# Substitutions in a nanobody against a Salinimicrobium response regulator

The target is a response regulator receiver domain-containing protein from Salinimicrobium.

Target sequence: MKTNRELEILIVEDDLIISRLHKFSLKGALKNDIKIVGNGREALSYLDEVAEEKQKILVLLDLNMPVMNGWDFLEACHTRPYANQLVVMVVTSSLFRHDNKRALDYPRVMGFYSKPLRKEHIPQILEHPEVAPLIS

Starting nanobody, numbered sequentially rather than by an antibody scheme: EVKLVESGGGLVQPGGSLRLSCAASGSLSRFFRVGWYRQTPGKQRDLVADILLGGIKTYGDSVKGRFTISRDNTKNTVYLQMNSLKPEDTAVYYCYGLEINGKMYWGQGTQVTVSS

This is the structural model for those sequences.
């Protein structure tokens, strides 16, 4: 028995065109509500508020953002009580190999993709064993 | 196409130990994460342990301090040493590998039963 309260989906992306594109792509595959925030500070504030009510939180994270970038977000969230509830998919314009390796060394980063996400990436993200059973 | 084959499951008494092995038919270096999930009937698969690309090891909260994951790249094998086993560790244990492109590979699973 699944409910919207079991899975939170969060897009952290300052580019409104990209964030809306990703939201529409995800909504093509699931019925869960999707939250968009524009930077890492807004993401942390939101997660601090809602994480207790959710079993898992799928986070699509851009690394390059104003105010608080994705690296700062990753550093801040991995020490939070809800760290193990996060399933983070990095979605970013940076494809440099050292960024890839650096991001994938964060234990809750489960994927690294170029933005914008392509259609074939959506099933891969949603098939993750900590996400798939919670999709409505 | 890589195959993952688990072995080492079985029946054990509480407080006992088992060692699971997962042999890959190809190089483990193709995976940025490799490790173990487990599943009890009617429940979701839960992370037990894995090893990240940089060598960082992660453990599920319920197994920390009791289980140890390791890998041998020359044998393309991942091991899970399970000590101080409890009845709640009873599950099917699945070896898995995750490629950077998002493709997941799963073994067929091995049953671990902890029963007095």
């Amino acid at each position: 028995m699944k409910t919207n309260r079991e899975l939170e989906i969060l897009i952290v992306e300052d580019d409104l065109i990209i964030s809306r594109l990703h939201k529409f792509s995800l909504k093509g595959a699931l019925k869960n509500d999707i939250k968009i925030v524009g930077n890492g500070r807004e993401a942390l504030s939101y997660l601090d508020e809602v994480a207790e009510e959710k079993q898992k939180i799928l986070v699509l994270l851009d690394l390059n953002m104003p105010v608080m970038n994705g690296w700062d977000f990753l550093e801040a969230c991995h020490t939070r009580p809800y760290a193990n509830q996060l399933v983070v998919m990095v979605v970013t314009s940076s494809l440099f190999r050292h960024d890839n390796k650096r991001a994938l060394d964060y234990p809750r980063v489960m994927g690294f993709y170029s933005k914008p996400l392509r259609k074939e990436h959506i099933p891969q993200i949603l098939e993750h064993p900590e996400v798939a059973p919670l999709i409505s | 196409e890589v195959k993952l084959v688990e072995s080492g499951g079985g029946l054990v008494q509480p407080g006992g130990s088992l060692r699971l092995s997962c042999a890959a038919s190809g190089s483990l270096s193709r995976f940025f994460r490799v490790g173990w999930y487990r599943q009890t009937p009617g429940k979701q698969r839960d992370l037990v342990a894995d090893i990240l690309l940089g060598g960082i090891k992660t453990y599920g909260d319920s197994v920390k301090g009791r289980f140890t994951i390791s890998r041998d790249n020359t044998k393309n094998t991942v091991y899970l040493q399970m000590n101080s086993l409890k009845p709640e560790d009873t599950a099917v244990y699945y070896c898995y590998g995750l490629e950077i492109n998002g493709k997941m590979y799963w073994g067929q699973g091995t049953q671990v039963t902890v029963s007095s």

All structures and outcomes here are computer predictions, with nothing measured in a lab.

## CDR2 and the neighbouring loops

The first variant makes L52H in the nanobody's CDR2, where leucine packs against target D105 and P107. Binding is predicted to deteriorate versus the starting design, which remains the baseline. The variant cannot be placed on the target with confidence, perhaps because a rigid, polar ring fits this spot poorly.

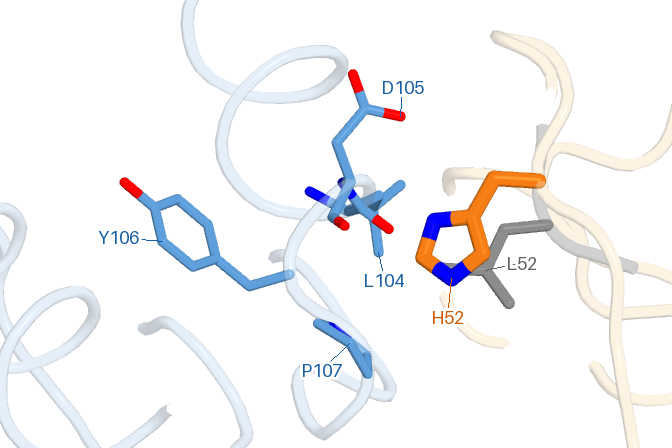
L52H beside target L104, D105, Y106 and P107, with the old side chain gray, the new one orange and the target's residues blue. The close-ups each come from a single predicted structure, whose polar contacts are dashed; the discussion ignores those that don't recur across predictions.

The next variant combines R33F, L53T, N101I and G102L. In CDR1, R33 hydrogen-bonds to the backbone of target P107 and packs on M110. The other three only graze the target, L53 at D105, N101 at Q124, and G102 at Y113 and Q124. Following these substitutions, the modelled complex is far less stable, and they are dropped. No reliable pose emerges. Phenylalanine cannot make arginine's side-chain hydrogen bond, though any of the four could contribute.

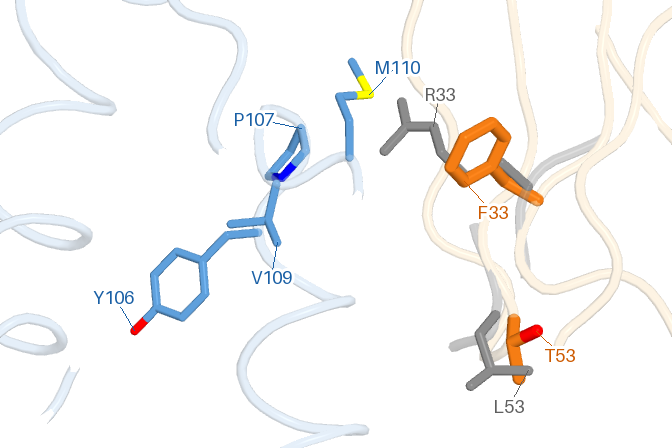
R33F and L53T, laid onto the earlier pose, with target Y106, P107, V109 and M110.

A variant with F32M, L53I, G54S and T58A is built from the same baseline. F32 in CDR1 rests on target L104 and M110. In CDR2, L53 brushes target D105, the backbone of G54 hydrogen-bonds to it, and T58 packs on P107. The variant is predicted to be much the stronger binder and becomes the baseline. M32 now lies against target K101 and L104, S54 offers D105 a side-chain hydrogen bond, and I53 and A58 keep their predecessors' contacts. The nanobody's R33 gains contacts with target Y106 and P107, and its I100 reaches K101. A flexible methionine and a hydroxyl facing aspartate both make chemical sense, but neither is tested alone.

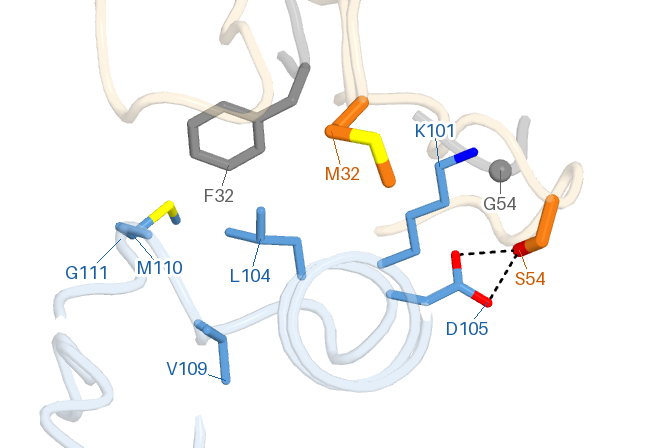
F32M and G54S with target K101, L104, D105, V109, M110 and G111.

## The CDR3 tip and the edge of CDR1

G102P replaces a CDR3 glycine whose backbone now hydrogen-bonds to target Q124. For this variant, the interface is predicted to bind better, and proline joins the baseline. The hydrogen bond gives way to packing on target G111 and Y113. The compact ring probably suits this strand surface and may also stiffen the loop.

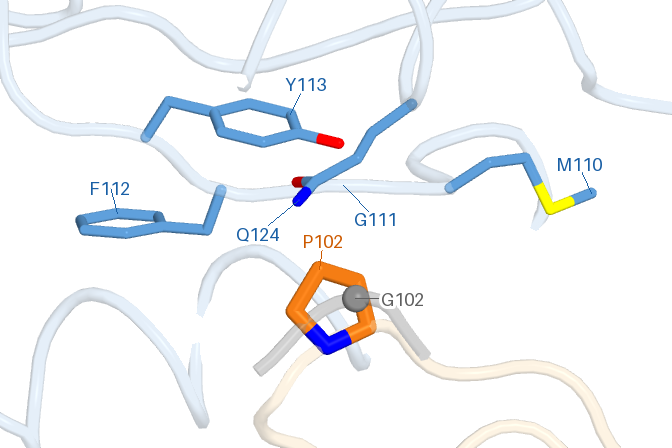
G102P with target M110, G111, F112, Y113 and Q124.

L28I alters a CDR1 residue with no lasting target contact. In the model, the change seems to do essentially nothing, so leucine stays. Isoleucine is also out of contact, which probably explains the indifference.

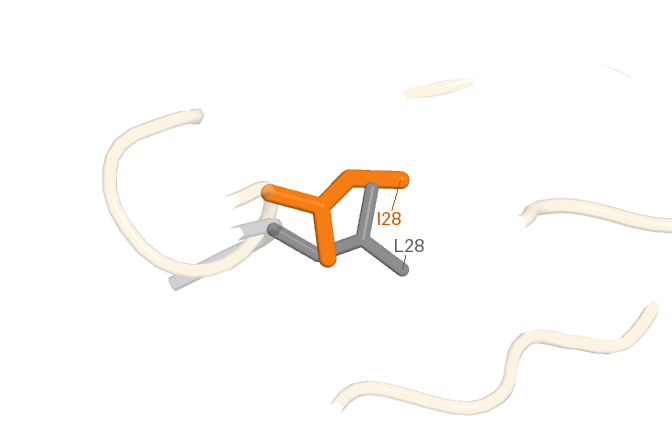
L28I, with no target residue close enough to be drawn.

## CDR2 against target D105

L52A, S54R, I56S and L98V come together. L52 packs along target D105, Y106 and P107, S54 hydrogen-bonds to D105, I56 skims D105 and P107, and L98 in CDR3 sits on M110. The variant's predicted engagement likely fades, and the baseline stands. A52, R54 and S56 all pack on target D105, with S56 also bonding to its backbone. However, the serine hydrogen bond at 54 is gone, V98 hardly reaches target M110, and R33 loses its hold on P107 and V109. New packing of the nanobody's Y96 on target M110 apparently does not compensate, and no single cause can be picked out.

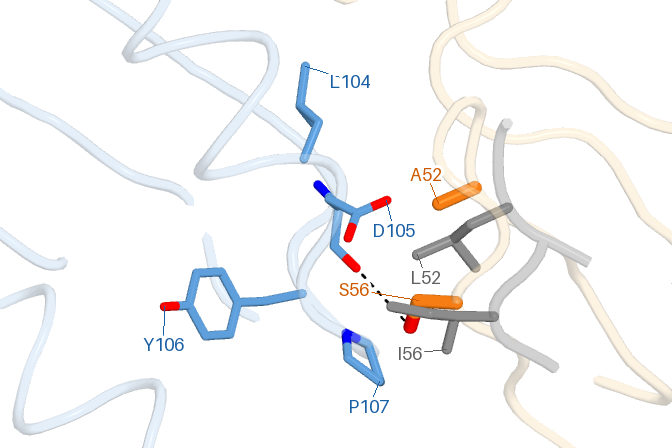
L52A and I56S with target L104, D105, Y106 and P107.

S54K changes only the serine that hydrogen-bonds to target D105. Predicted binding deteriorates sharply versus the baseline, so serine stays. Lysine does form a salt bridge with D105, but L52 loses target Y106 and P107, and R33 loses M110. The long side chain may push the loops off the surface, so complementary charge can cost more than it brings.

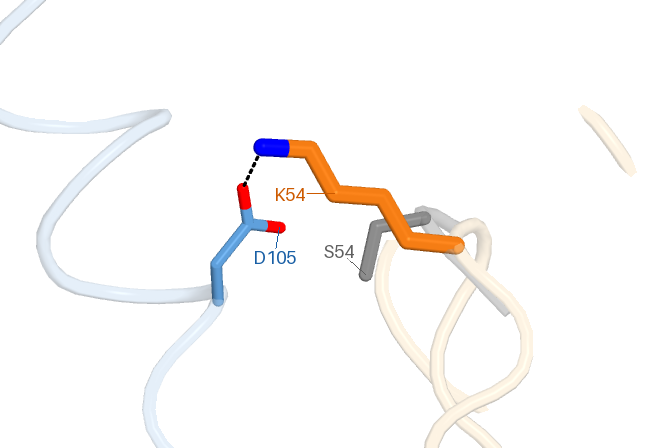
S54K with target D105.

## The target's loop and strand from Y106 to Y113

R33E reverses the charge of a side chain that hydrogen-bonds to the backbone of target Y106, P107 and V109 and packs on P107 and M110. Following R33E, the complex is predicted to be far less stable, and arginine is retained. The model finds no dependable pose. Backbone carbonyl oxygens need hydrogen-bond donors, and glutamate would likely face them with negative oxygens of its own.

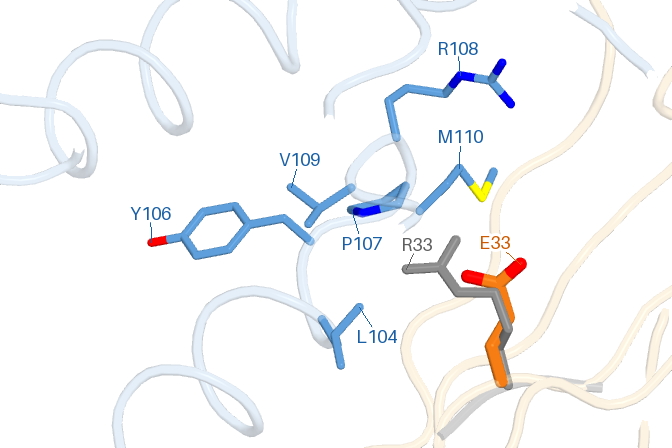
R33E, laid onto the earlier pose, with target L104 and Y106 through M110.

The P102Y variant replaces the proline lying on target G111 and Y113. It is predicted to be a much weaker binder than the baseline and is set aside. Tyrosine packs on target L104, G111 and F112 and bonds to the F112 backbone, while framework Q44 reaches target L134. Meanwhile L98 loses target M110, and I100 loses N100 and K101. The large ring seems to make its contacts by displacing the rest of CDR3.

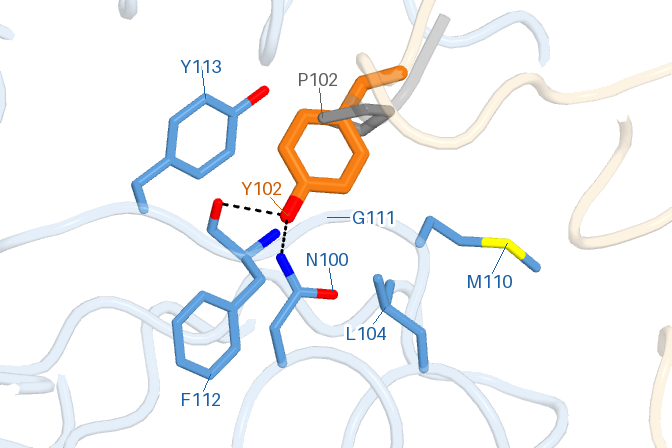
P102Y with target N100, L104, M110, G111, F112 and Y113.

Next come R33Y, I100Q, P102I and M104S. R33 holds the target's loop backbone, while in CDR3, I100 packs on target N100 and K101, P102 on G111 and Y113, and M104 on P129. This interface is predicted to bind far worse, leaving the baseline unchanged. Without a trustworthy pose, the loss of positive charge at 33 and of nonpolar side chains at 100 and 104 remain only plausible causes.

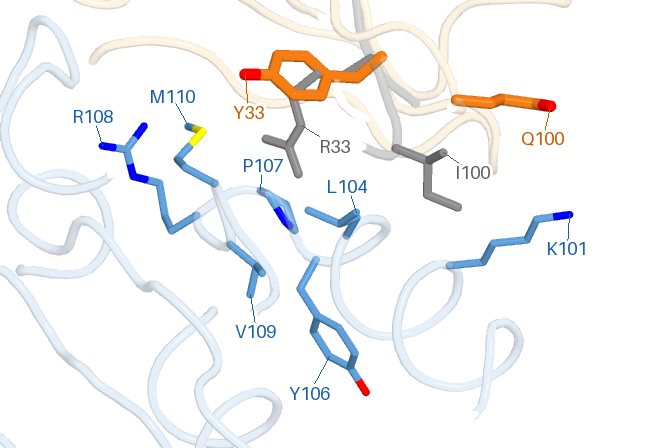
R33Y and I100Q, laid onto the earlier pose, with target K101, L104 and Y106 through M110.

Another variant carries I56A, Y59F, L98P and I100L. I56 lightly touches target D105 and P107, the Y59 backbone hydrogen-bonds to N84, L98 packs on M110, and I100 on N100 and K101. In the prediction, the combination seems to hurt badly, and it is discarded. F59 keeps the backbone bond, but A56 and P98 make no steady contact and L100 only grazes the target. L52 also loses target Y106, and P102 loses G111. Thinner packing is a likely cause, and proline at 98 may distort CDR3.

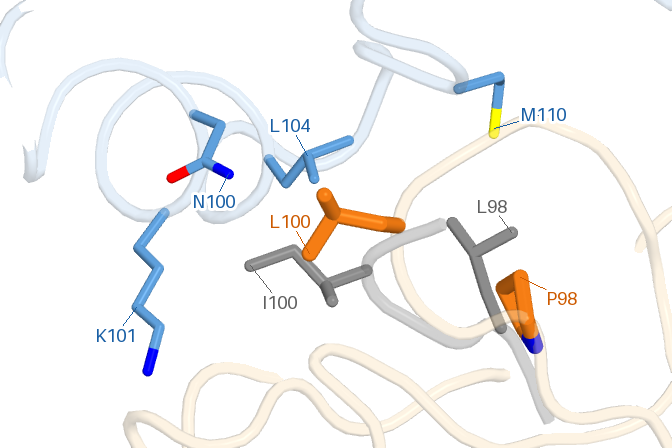
I100L and L98P with target N100, K101, L104 and M110.

R33W, L52F, I53V and S54R alter the arginine bonded to the target's loop, the leucine along target D105 to P107, the isoleucine brushing D105 and the serine bonded to it. Predicted engagement likely fades steeply, so none is kept. The pose is uncertain. Enlarging three side chains against one short stretch may crowd it, though their effects cannot be separated.

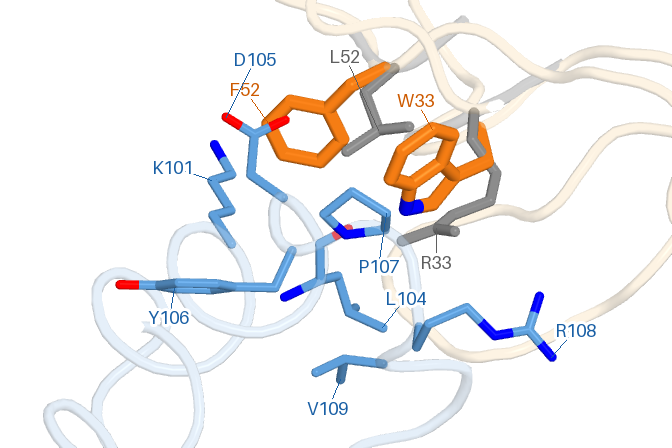
R33W and L52F, laid onto the earlier pose, with target K101 and L104 through V109.

R33K shortens the side chain that bonds to the backbone of target Y106, P107 and V109. Binding is predicted to improve, and this becomes the baseline. Lysine keeps the bonds to Y106 and V109 and the packing on M110 but lets go of P107, while S54 adds a backbone hydrogen bond to target D105. A slimmer positive donor may satisfy the loop while letting CDR2 settle closer.

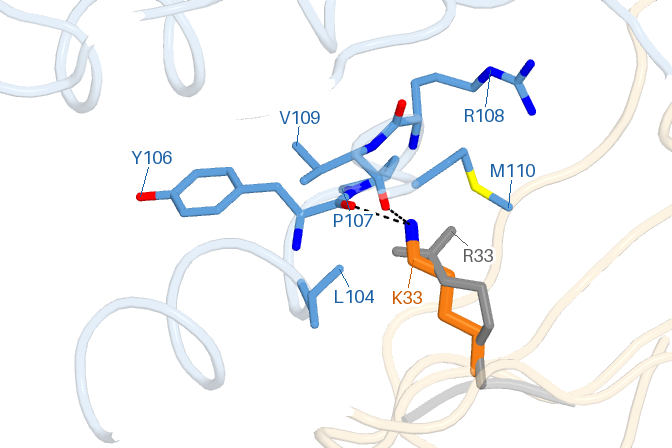
R33K with target L104 and Y106 through M110.

## The CDR2 and CDR3 flanks

I53L restores the original residue where isoleucine only brushes target D105. Following this substitution, the modelled complex is about equally stable, and isoleucine stays. Leucine touches just as lightly. A58, I100 and P102 gain packing on target P107, L104 and Y113 respectively, to no clear benefit. Either isomer appears to serve here.

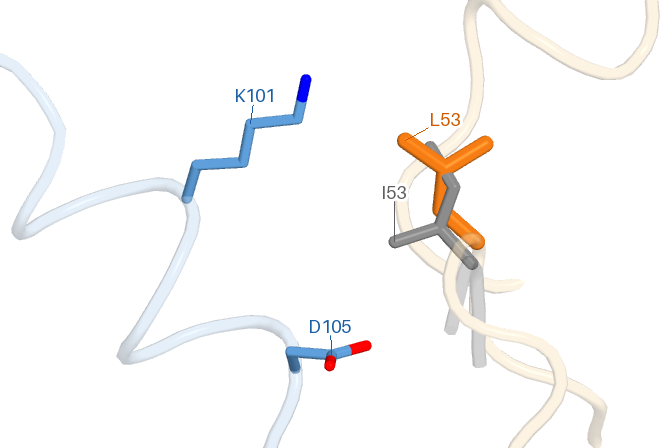
I53L with target K101 and D105.

A variant with L52F, S54Y, Y96V and L98Q is built from the baseline. L52 lines target D105 to P107, S54 bonds to D105, and in CDR3, Y96 skims target M110 while L98 packs on it. The variant is predicted to be by far the weaker binder and is not carried forward. It has no convincing pose. Two aromatic rings may overfill the CDR2 contact, and glutamine may be a poor partner for methionine, but neither idea is tested separately.

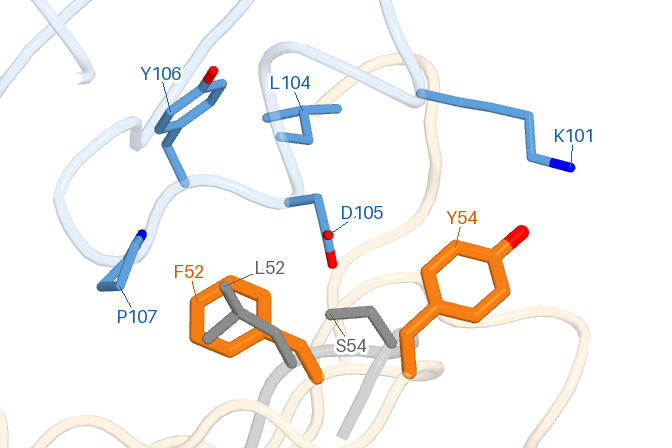
L52F and S54Y with target K101, L104, D105, Y106 and P107.

L52G removes the side chain lying along target D105, Y106 and P107. The interface is predicted to bind about the same, and the baseline keeps leucine. Glycine scarcely touches D105, but its neighbours adjust: the I53 backbone bonds to target D105, I56 packs on P107, and K33 trades its bond to V109 for one to L104. Leucine's packing thus seems replaceable, which suggests that histidine's earlier cost came from poor fit.

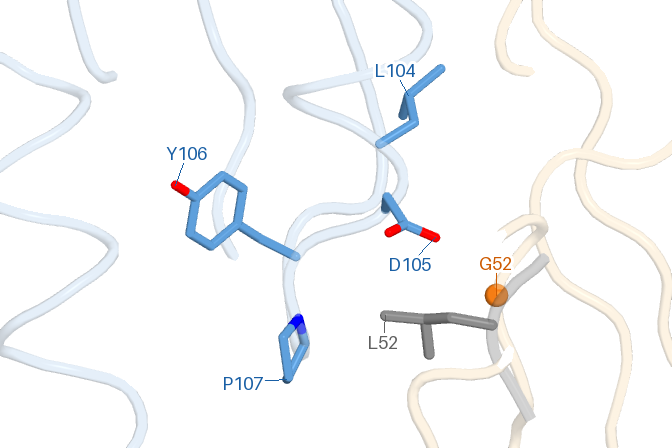
L52G with target L104, D105, Y106 and P107.

M104S replaces a CDR3 methionine that now packs on target M110. In the model, the change seems to hurt greatly, so methionine stays. Serine makes no steady contact, probably being too short and polar to cover this nonpolar spot.

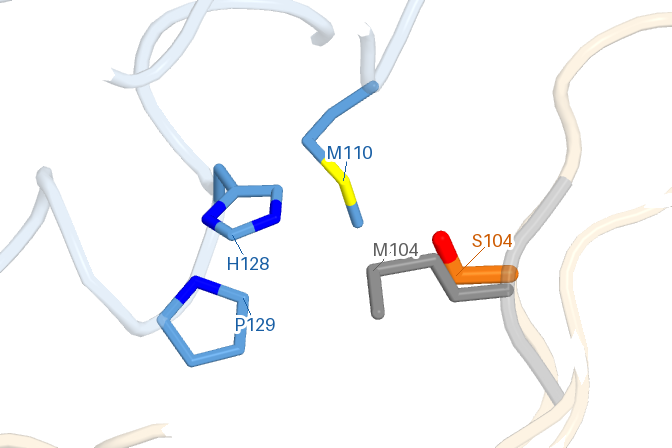
M104S with target M110, H128 and P129.

## What the target wants from a binder

The best design overall carries F32M, R33K, L53I, G54S, T58A and G102P. It has a confidently modelled interface and is predicted to bind far better than the start.

Final sequence: EVKLVESGGGLVQPGGSLRLSCAASGSLSRFMKVGWYRQTPGKQRDLVADILISGIKAYGDSVKGRFTISRDNTKNTVYLQMNSLKPEDTAVYYCYGLEINPKMYWGQGTQVTVSS

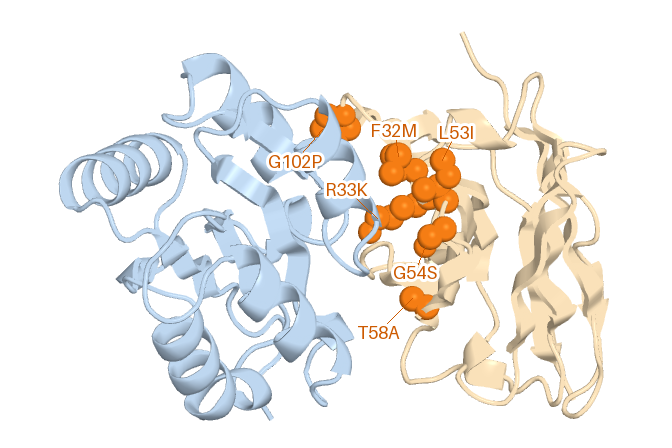
The final complex, with the target pale blue, the nanobody pale orange and side chains that differ from the start as orange spheres.

The predictions favor a positive hydrogen-bond donor at nanobody position 33, facing the backbone of target Y106 to V109, with lysine ahead of arginine. They favor small, polar serine over lysine at 54 against target D105, compact proline at 102 against the G111 strand, and methionine at 104 on target M110.

Nonpolar M32, L98 and I100 complete the packing on target N100, K101, L104 and M110, although none is varied alone. The unchanged framework adds contacts with target K56, N84, P129, E130 and P133. Positions 28 and 53 accept either leucine or isoleucine, and 52 accepts leucine or glycine.

The predictions argue against negative charge at 33, histidine at 52, a long side chain at 54, tyrosine at 102 and a short polar residue at 104. Aromatics at 33 also fare badly, though they appear only alongside other substitutions. A new salt bridge or hydrogen bond is not expected to pay off when it costs the surrounding packing.